Side-chain substitutions in an antibody Fv directed at aldoketomutase

This site on aldoketomutase asks a binder to cover loops and short stretches of strand that are rich in carboxylates, alongside a tryptophan and exposed backbone groups. Polar groups give up water when they are buried, so an interface has to repay that cost while fitting an uneven surface. All structures and binding effects described here are computed predictions, and none has been measured.

Target sequence: MLQFLHTRIRVSDLERTIAFYEKLGFELTKRMISPQGNQLAYVGIPGSKHLLELCWSADYDVQVPEDLMHTAIGVDDIMAACADLEAQGIEIWPENWKSALPAVPEGKSKIAFVTDPDGYEVELIENH

Starting Fv sequence: VH: QITLKESGPTLVKPTQTLTLTCTVSGFSLTDANVHWIRQPPGKALEWLGVIKFNGKKNYNAAFMSRLTITKDNSKNQVVLTMNNMDPVDTATYYCARSRIQRRYLDYWGQGTLVTVSS VL: DIQMTQSPSSLSASVGDRVTITCKASQDIGMGVAWYQQKPGKAPKLLIYDTYRSFTGVPDRFSGSGYGTDFTFTISSLQPEDIATYFCQQLKSYPTTFGQGTKLEIK

Predicted complex (target, then binder):
């Protein structure tokens, strides 16, 4: 039996990234030091088993090119979620989301993106 | 309200160094990239370079030998330095921002005209 | 470097007209085009990004289309306040580059 347990991302400031994902509703579940001396923090959404493993070390130059990867989270009310995140200082993509999201045709997914402190994108997808 | 504003000298003599400061408000310099663009009178926009949210830089190769862009995140300031100014460098200079993973310029300063003349 | 060739260089039209401006990229840039409006003595304003996406507060009469190397910007019904110069920009790579502009005037 296979389980998909976590995905690691390299971060430039561990505490700053933890705080960002907490604004998205993630919770810090575990911290540790790897055998190689990397500082690790695990963040996850309550009710989901898969975790983001945030990995920091002093000499790692974090590079996140455009369109490298993104993660996706489901939200029940994307307009409310985007408004809450914007109120917390997080910019929402697309730029005109307040008019663009309500205009999405019935049967199509409402989608928005946010960008973490290192440039990793997180997709917000409205649940059905 | 997101704003950017350029400040610095409006008249520079040939061979002198131009220093312009872009002061930003309504966002953190750790959350966006700031670009410098110029426009010679009656001519097209010309991209000079960018300093990114994380401090990394990209310069237009045409200006790279005499161009430096720096920033101070705590002062909300981005500084353009251009050495060895020439009359052909006469232009309106703009700072503008882009989002971290984007190159389109969503907010611009009002611009400052810099004349290079004896 | 990627060159953006814009046409026409100038355009004269009447209020209510449909106006079309084109940009051609020297190589494939996917959907990586933005369009700007610049009024005399003012900084450019972003209208359209990623070929067709409207920036916040941009009126619906402004639209864009295209892919690859050929891009079109359209004003569906020209208004008096639309007198300006319009520029395209390629978003694909640094150095990001601009078209030379199209000056739009009212007849």
């Amino acid at each position: 039996m296979l389980q998909f347990l976590h995905t690691r991302i390299r971060v430039s400031d561990l505490e700053r990234t933890i705080a960002f994902y907490e604004k998205l509703g993630f919770e810090l579940t575990k911290r540790m030091i790897s055998p190689q001396g990397n500082q690790l923090a695990y963040v996850g959404i309550p009710g989901s088993k898969h975790l983001l493993e945030l990995c920091w070390s002093a000499d790692y130059d974090v590079q996140v090119p455009e369109d490298l990867m993104h993660t996706a989270i489901g939200v029940d009310d994307i307009m409310a979620a985007c408004a809450d995140l914007e109120a917390q200082g997080i910019e929402i993509w697309p730029e005109n989301w307040k008019s663009a999201l309500p205009a999405v045709p019935e049967g199509k997914s409402k989608i928005a993106f946010v960008t973490d402190p290192d440039g990793y994108e997180v997709e917000l997808i409205e649940n059905h | 309200q997101i704003t950017l504003k350029e400040s610095g000298p409006t008249l520079v003599k040939p061979t002198q160094t131009l220093t312009l400061t872009c002061t930003v408000s309504g966002f953190s310099l750790t959350d966006a990239n700031v670009h410098w663009i110029r426009q010679p009178p009656g001519k097209a926009l010309e991209w000079l370079g960018v300093i990114k949210f994380n401090g990394k830089k990209n310069y237009n190769a045409a200006f790279m030998s005499r161009l430096t862009i720096t920033k101070d995140n705590s002062k909300n300031q981005v500084v353009l330095t251009m050495n060895n100014m020439d009359p052909v460098d006469t232009a309106t200079y703009y700072c503008a921002r882009s989002r971290i993973q984007r190159r389109y310029l969503d907010y611009w300063g009002q611009g400052t005209l810099v004349t290079v003349s004896s | 470097d990627i060159q953006m060739t814009q046409s026409p260089s100038s355009l004269s039209a009447s209020v209510g007209d449909r106006v079309t401006i084109t940009c051609k990229a020297s190589q494939d840039i996917g959907m990586g085009v933005a369009w700007y409006q610049q009024k005399p003595g003012k900084a450019p304003k972003l209208l359209i990004y990623d070929t067709y996406r409207s920036f916040t507060g941009v009126p619906d009469r402004f639209s864009g289309s295209g892919y690859g190397t050929d891009f079109t910007f359209t004003i569906s019904s020209l208004q008096p306040e639309d007198i300006a110069t319009y520029f395209c920009q390629q978003l694909k790579s640094y150095p990001t580059t601009f078209g030379q502009g199209t000056k739009l005037e009212i007849k």

Numbering is sequential along each chain. H: and L: mark the binder's heavy and light chains, and unprefixed residues belong to the target. Each step modifies the best design so far and is compared with it.

The first step, H:Arg103 to Lys with H:Tyr104 to Lys, is predicted to be strongly deleterious. In the starting CDR-H3, the arginine forms a salt bridge with Glu66, while the tyrosine hydrogen-bonds to Trp93 and Glu95 and rests against the latter. The variant cannot be placed reliably on the target. Extra positive charge apparently does not make up for the lost side chains, although their separate shares are unknown.

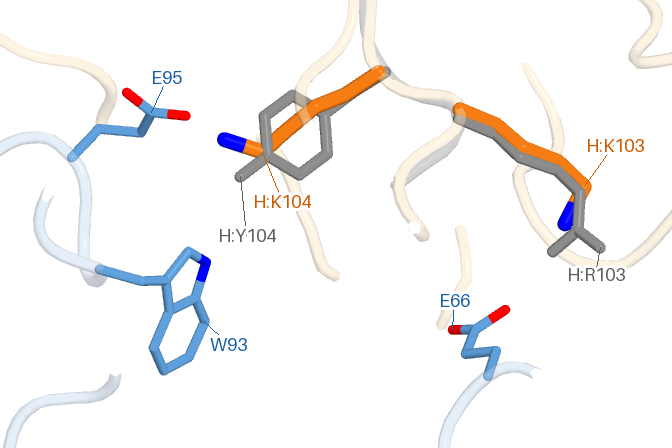
H:Arg103 to Lys and H:Tyr104 to Lys are overlaid on the earlier pose near Glu66, Trp93 and Glu95, with old side chains gray, new ones orange and target residues blue. Each close-up shows one of several predicted models, with close polar atoms joined by dashes; some don't hold up in repeat predictions, and the text doesn't count them.

Combining H:Asp106 to Asn with L:Arg53 to Phe is predicted to be beneficial, and both substitutions are carried forward. The aspartate sits near the like charges of Glu91 and Glu95, whereas the neutral amide hydrogen-bonds to Glu95. In CDR-L2, phenylalanine takes over the arginine's packing against Trp93. Relief of repulsion, aromatic packing or both may outweigh two losses nearby: the H:Arg99 salt bridge to Glu91 and the H:Tyr104 hydrogen bond to Trp93.

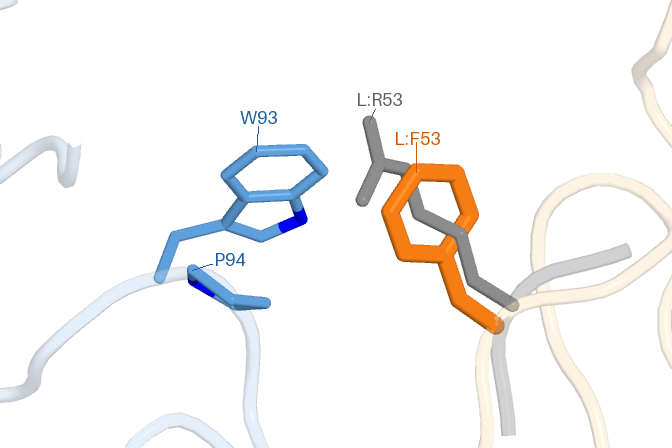
L:Arg53 to Phe is shown beside Trp93 and Pro94.

With H:Ile100 to Leu and L:Tyr49 to Trp, the Fv is expected to be a much weaker binder. The isoleucine lies against Thr115, and the framework tyrosine touches Trp93 and Glu95 while hydrogen-bonding to the Glu95 backbone. No dependable binding mode emerges for the variant. Both substitutions preserve chemical class, which suggests that shape matters at one position or both.

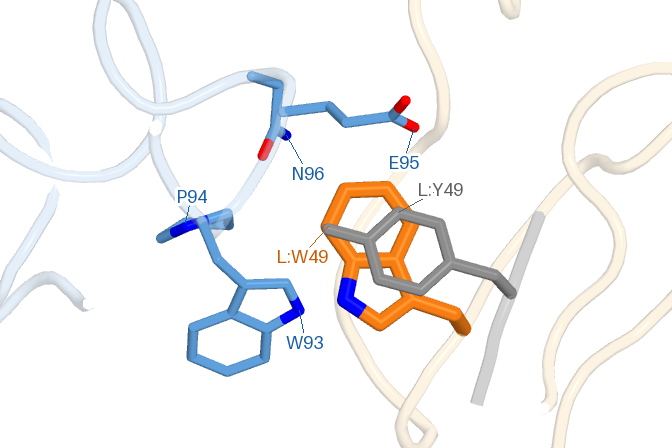
L:Tyr49 to Trp is shown with Trp93, Pro94, Glu95 and Asn96.

Pairing H:Arg97 to His with H:Ile100 to Ser is expected to hurt considerably. Histidine, shorter and mostly neutral, is unlikely to preserve the arginine's salt bridge with Glu91, and serine offers Thr115 little nonpolar surface. Either loss could contribute, but the modelled complex is too uncertain to show new contacts.

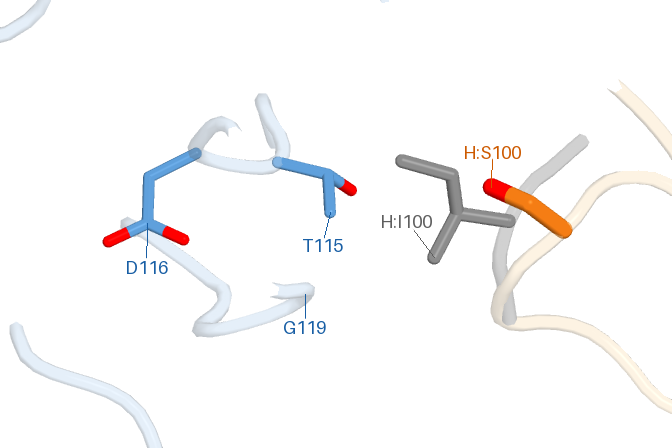
H:Ile100 to Ser is shown near Thr115, Asp116 and Gly119.

H:Thr30 to Arg, in CDR-H1, is superior by the score and joins the best design so far. Threonine only grazes Arg16, on a target helix, whereas the longer arginine packs against it. The added contact may help, but it also brings two positive charges together, so the contacts do not fully explain the result.

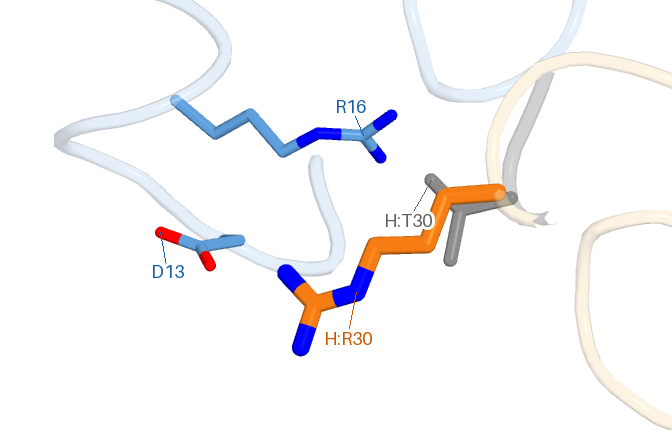
H:Thr30 to Arg is shown with Asp13 and Arg16.

A variant carrying H:Gln101 to Leu and H:Tyr104 to His is predicted to bind far worse. The glutamine hydrogen-bonds to the backbone of Val64 and Gly119, which a leucine side chain cannot do. Histidine has less reach than tyrosine and may miss its hydrogen bond and packing with Glu95. Both explanations are tentative, since the variant's position on the target is unresolved.

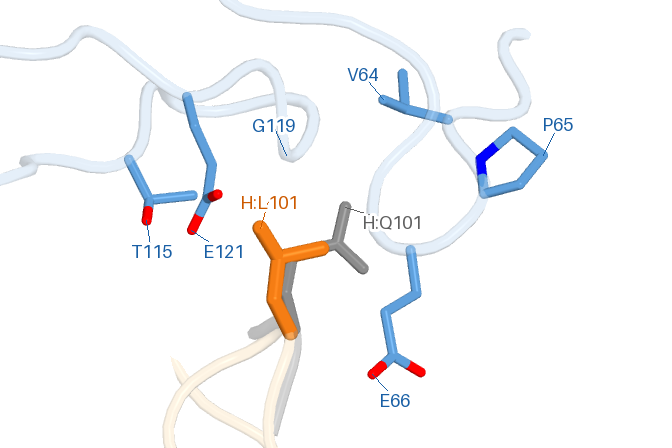
H:Gln101 to Leu is overlaid on the earlier pose near Val64, Glu66 and Gly119.

The next step, H:Lys56 to Ser with L:Tyr49 to Leu, is inferior by the score. The CDR-H2 lysine forms a salt bridge with Asp61 and leans on Gln63, while serine merely brushes Gln63. Leucine still touches Glu95 but lacks the tyrosine's Trp93 contact and backbone hydrogen bond. H:Asn106 and L:Thr56 also lose their hydrogen bonds to Glu95, and new contacts, including a hydrogen bond from L:Asp50 to Trp93, seem not to compensate.

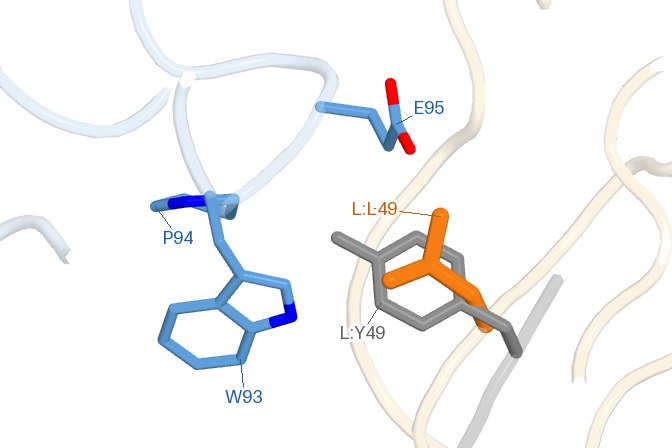
L:Tyr49 to Leu is shown beside Trp93, Pro94 and Glu95.

H:Arg30 to Phe together with L:Phe53 to Thr is predicted to be highly deleterious. The step replaces the side chains that lie against Arg16 and Trp93, respectively, and yields no trustworthy complex. Threonine may be too small to cover the indole, or a rigid ring may fit poorly beside Arg16.

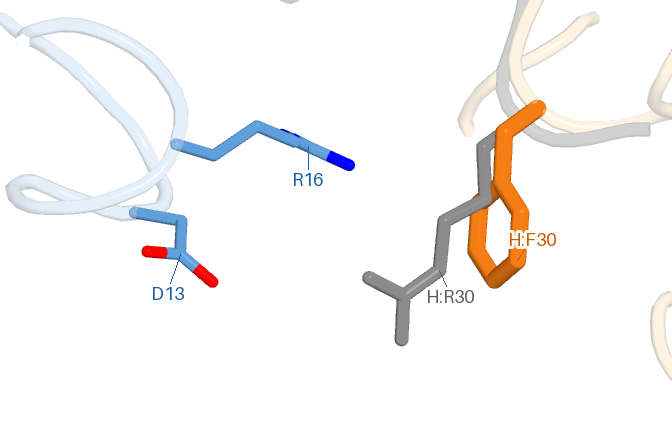
H:Arg30 to Phe is shown with Asp13 and Arg16.

On its own, H:Arg97 to Asn is expected to give a far weaker binder. The arginine's salt bridge partner is Glu91, and with a short, neutral amide in its place the Fv has no well-defined placement. This single substitution suggests that charge, reach or both are important at the base of CDR-H3.

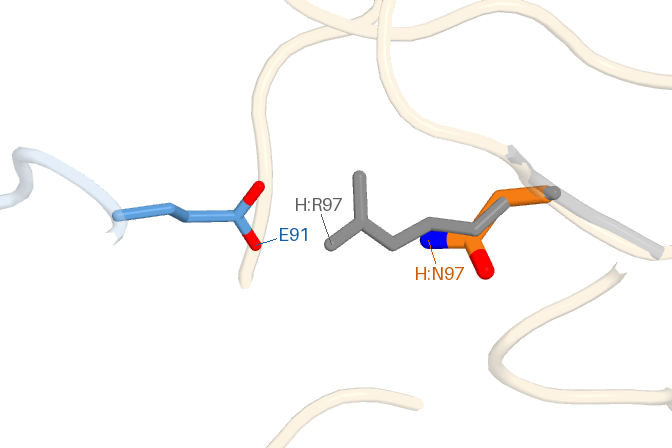
H:Arg97 to Asn is overlaid on the earlier pose beside Glu91.

H:Gln101 to Arg with L:Phe53 to Leu is expected to hurt. Arginine keeps the backbone hydrogen bond to Val64, trades the one to Gly119 for one to Pro65, and extends its packing to Thr115 and Glu121. Leucine still meets Trp93. Because so much contact survives, the cause is unclear, though glutamine may suit the backbone better, or a flat ring the indole.

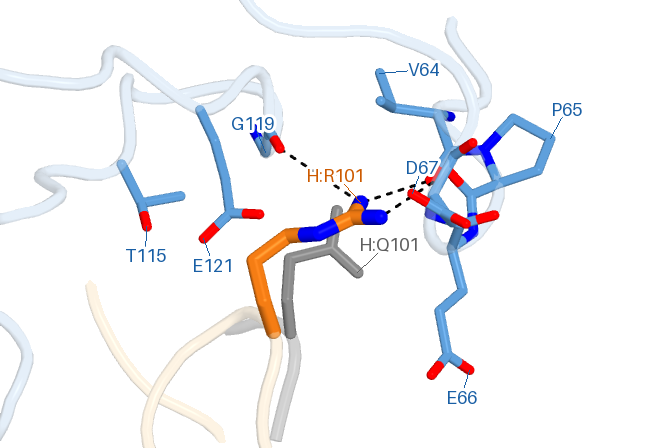
H:Gln101 to Arg is shown among Val64, Pro65, Thr115, Gly119 and Glu121.

Changing H:Arg97 to Gln and H:Arg99 to Val gives a design that is far inferior by the score. The first arginine pairs with Glu91. The second forms a salt bridge with Glu95, hydrogen-bonds to the Ile92 backbone and lies along Trp93. The variant finds no convincing orientation, plausibly because these neighbouring carboxylates lose their positive partners.

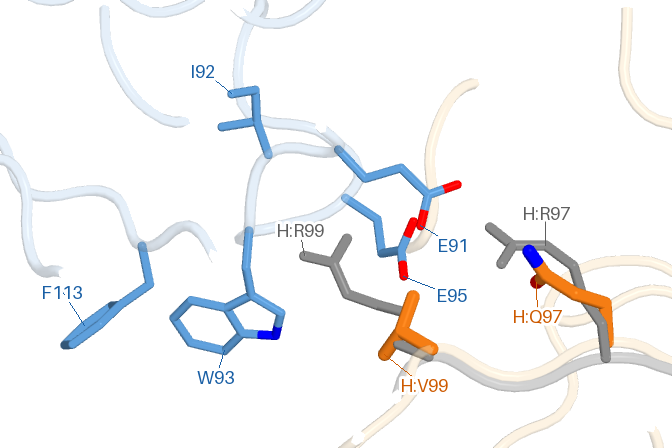
H:Arg97 to Gln and H:Arg99 to Val are overlaid on the earlier pose near Glu91, Ile92, Trp93 and Glu95.

L:Tyr49 to Trp, now made alone, is predicted to be strongly deleterious. Tryptophan still contacts Trp93 and makes a hydrogen bond to Glu95, but the tyrosine's packing on Glu95 and its bond to that residue's backbone are gone. The larger ring probably fits this loop less well. This substitution could account for the earlier result with H:Ile100 to Leu, whose own effect remains unknown.

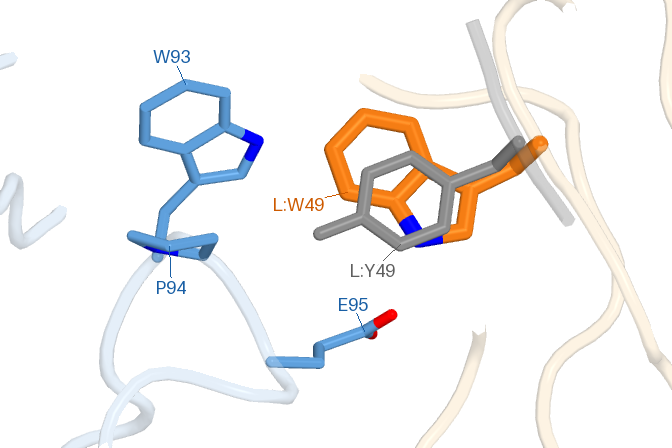
L:Tyr49 to Trp is shown beside Trp93, Pro94 and Glu95.

With H:Arg99 to Pro and H:Gln101 to Ala, the Fv is predicted to bind much worse. Proline only touches Glu91 and alanine only Glu121, so the salt bridge to Glu95 and the backbone hydrogen bonds of both original residues disappear. L:Thr56 also loses its bond to the Glu95 backbone. Gains elsewhere, including a salt bridge from H:Lys52 to Glu66, appear insufficient, and proline may additionally constrain the loop.

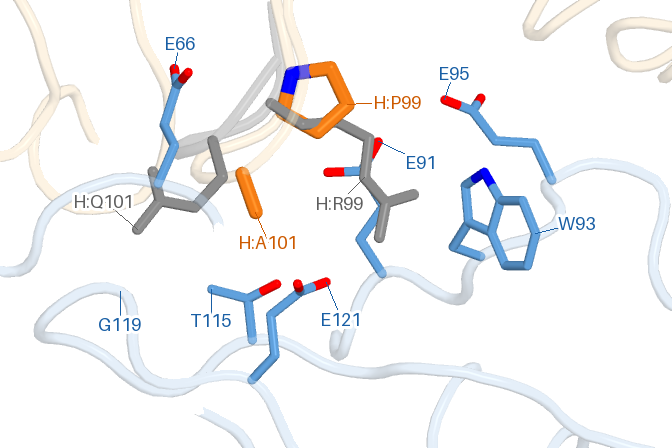
H:Arg99 to Pro and H:Gln101 to Ala are shown with Glu91, Glu95, Gly119 and Glu121.

L:Gly32 to Lys, in CDR-L1, is expected to help and is retained. Glycine makes no consistent contact with the target, whereas lysine forms a salt bridge with Glu66, which H:Arg103 also engages. The hydrogen bond from H:Tyr104 to Trp93 returns as well. The benefit plausibly comes from adding a complementary charge without displacing the existing partner.

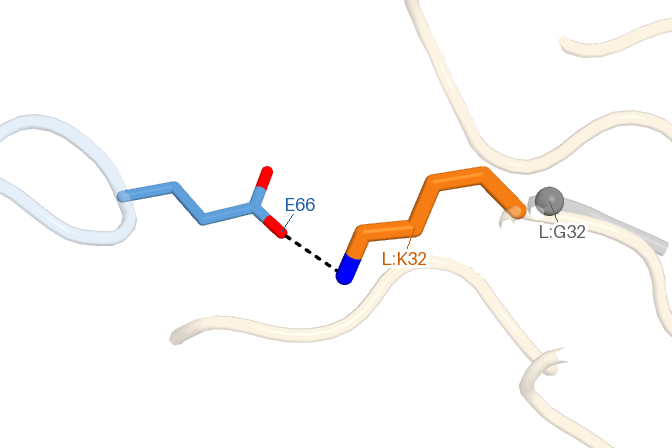
L:Gly32 to Lys is shown beside Glu66.

The best design overall carries H:Thr30 to Arg, H:Asp106 to Asn, L:Gly32 to Lys and L:Arg53 to Phe. It is predicted to bind far better than the starting Fv, and its interface is modelled with confidence.

Its sequence is: VH: QITLKESGPTLVKPTQTLTLTCTVSGFSLRDANVHWIRQPPGKALEWLGVIKFNGKKNYNAAFMSRLTITKDNSKNQVVLTMNNMDPVDTATYYCARSRIQRRYLNYWGQGTLVTVSS VL: DIQMTQSPSSLSASVGDRVTITCKASQDIGMKVAWYQQKPGKAPKLLIYDTYFSFTGVPDRFSGSGYGTDFTFTISSLQPEDIATYFCQQLKSYPTTFGQGTKLEIK

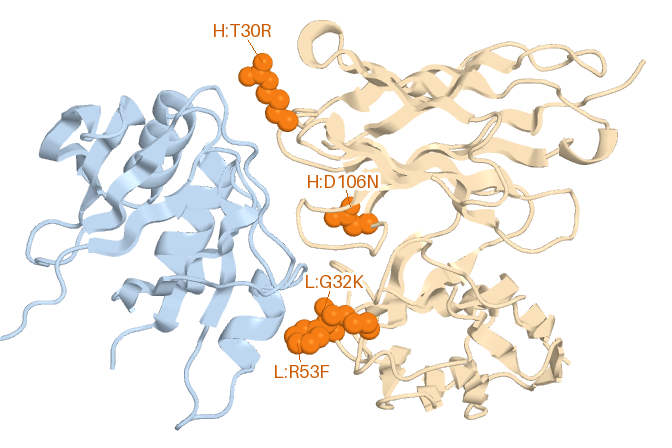
The whole final complex is shown with the target pale blue, the binder pale orange and side chains that differ from the start as orange spheres.

For this target, the predictions favor long, positive side chains placed against particular carboxylates: H:Arg97 at Glu91, H:Arg99 at Glu95, H:Arg103 and L:Lys32 at Glu66, and H:Lys56 at Asp61. Around Trp93 and Glu95 they favor the aromatic rings of L:Tyr49, L:Phe53 and H:Tyr104, with a neutral amide at H:106. H:Gln101 supplies hydrogen bonds to the target backbone, while H:Ile100 and H:Arg30 pack against Thr115 and Arg16. The evidence is most direct for H:Arg30, H:Arg97, L:Lys32 and L:Tyr49, as the other preferences rest on paired substitutions. The predictions argue against shortening or neutralizing the CDR-H3 arginines that pair with glutamates, placing an acid beside Glu91 and Glu95, enlarging L:Tyr49 to tryptophan, and giving up backbone hydrogen bonds for nonpolar contact alone.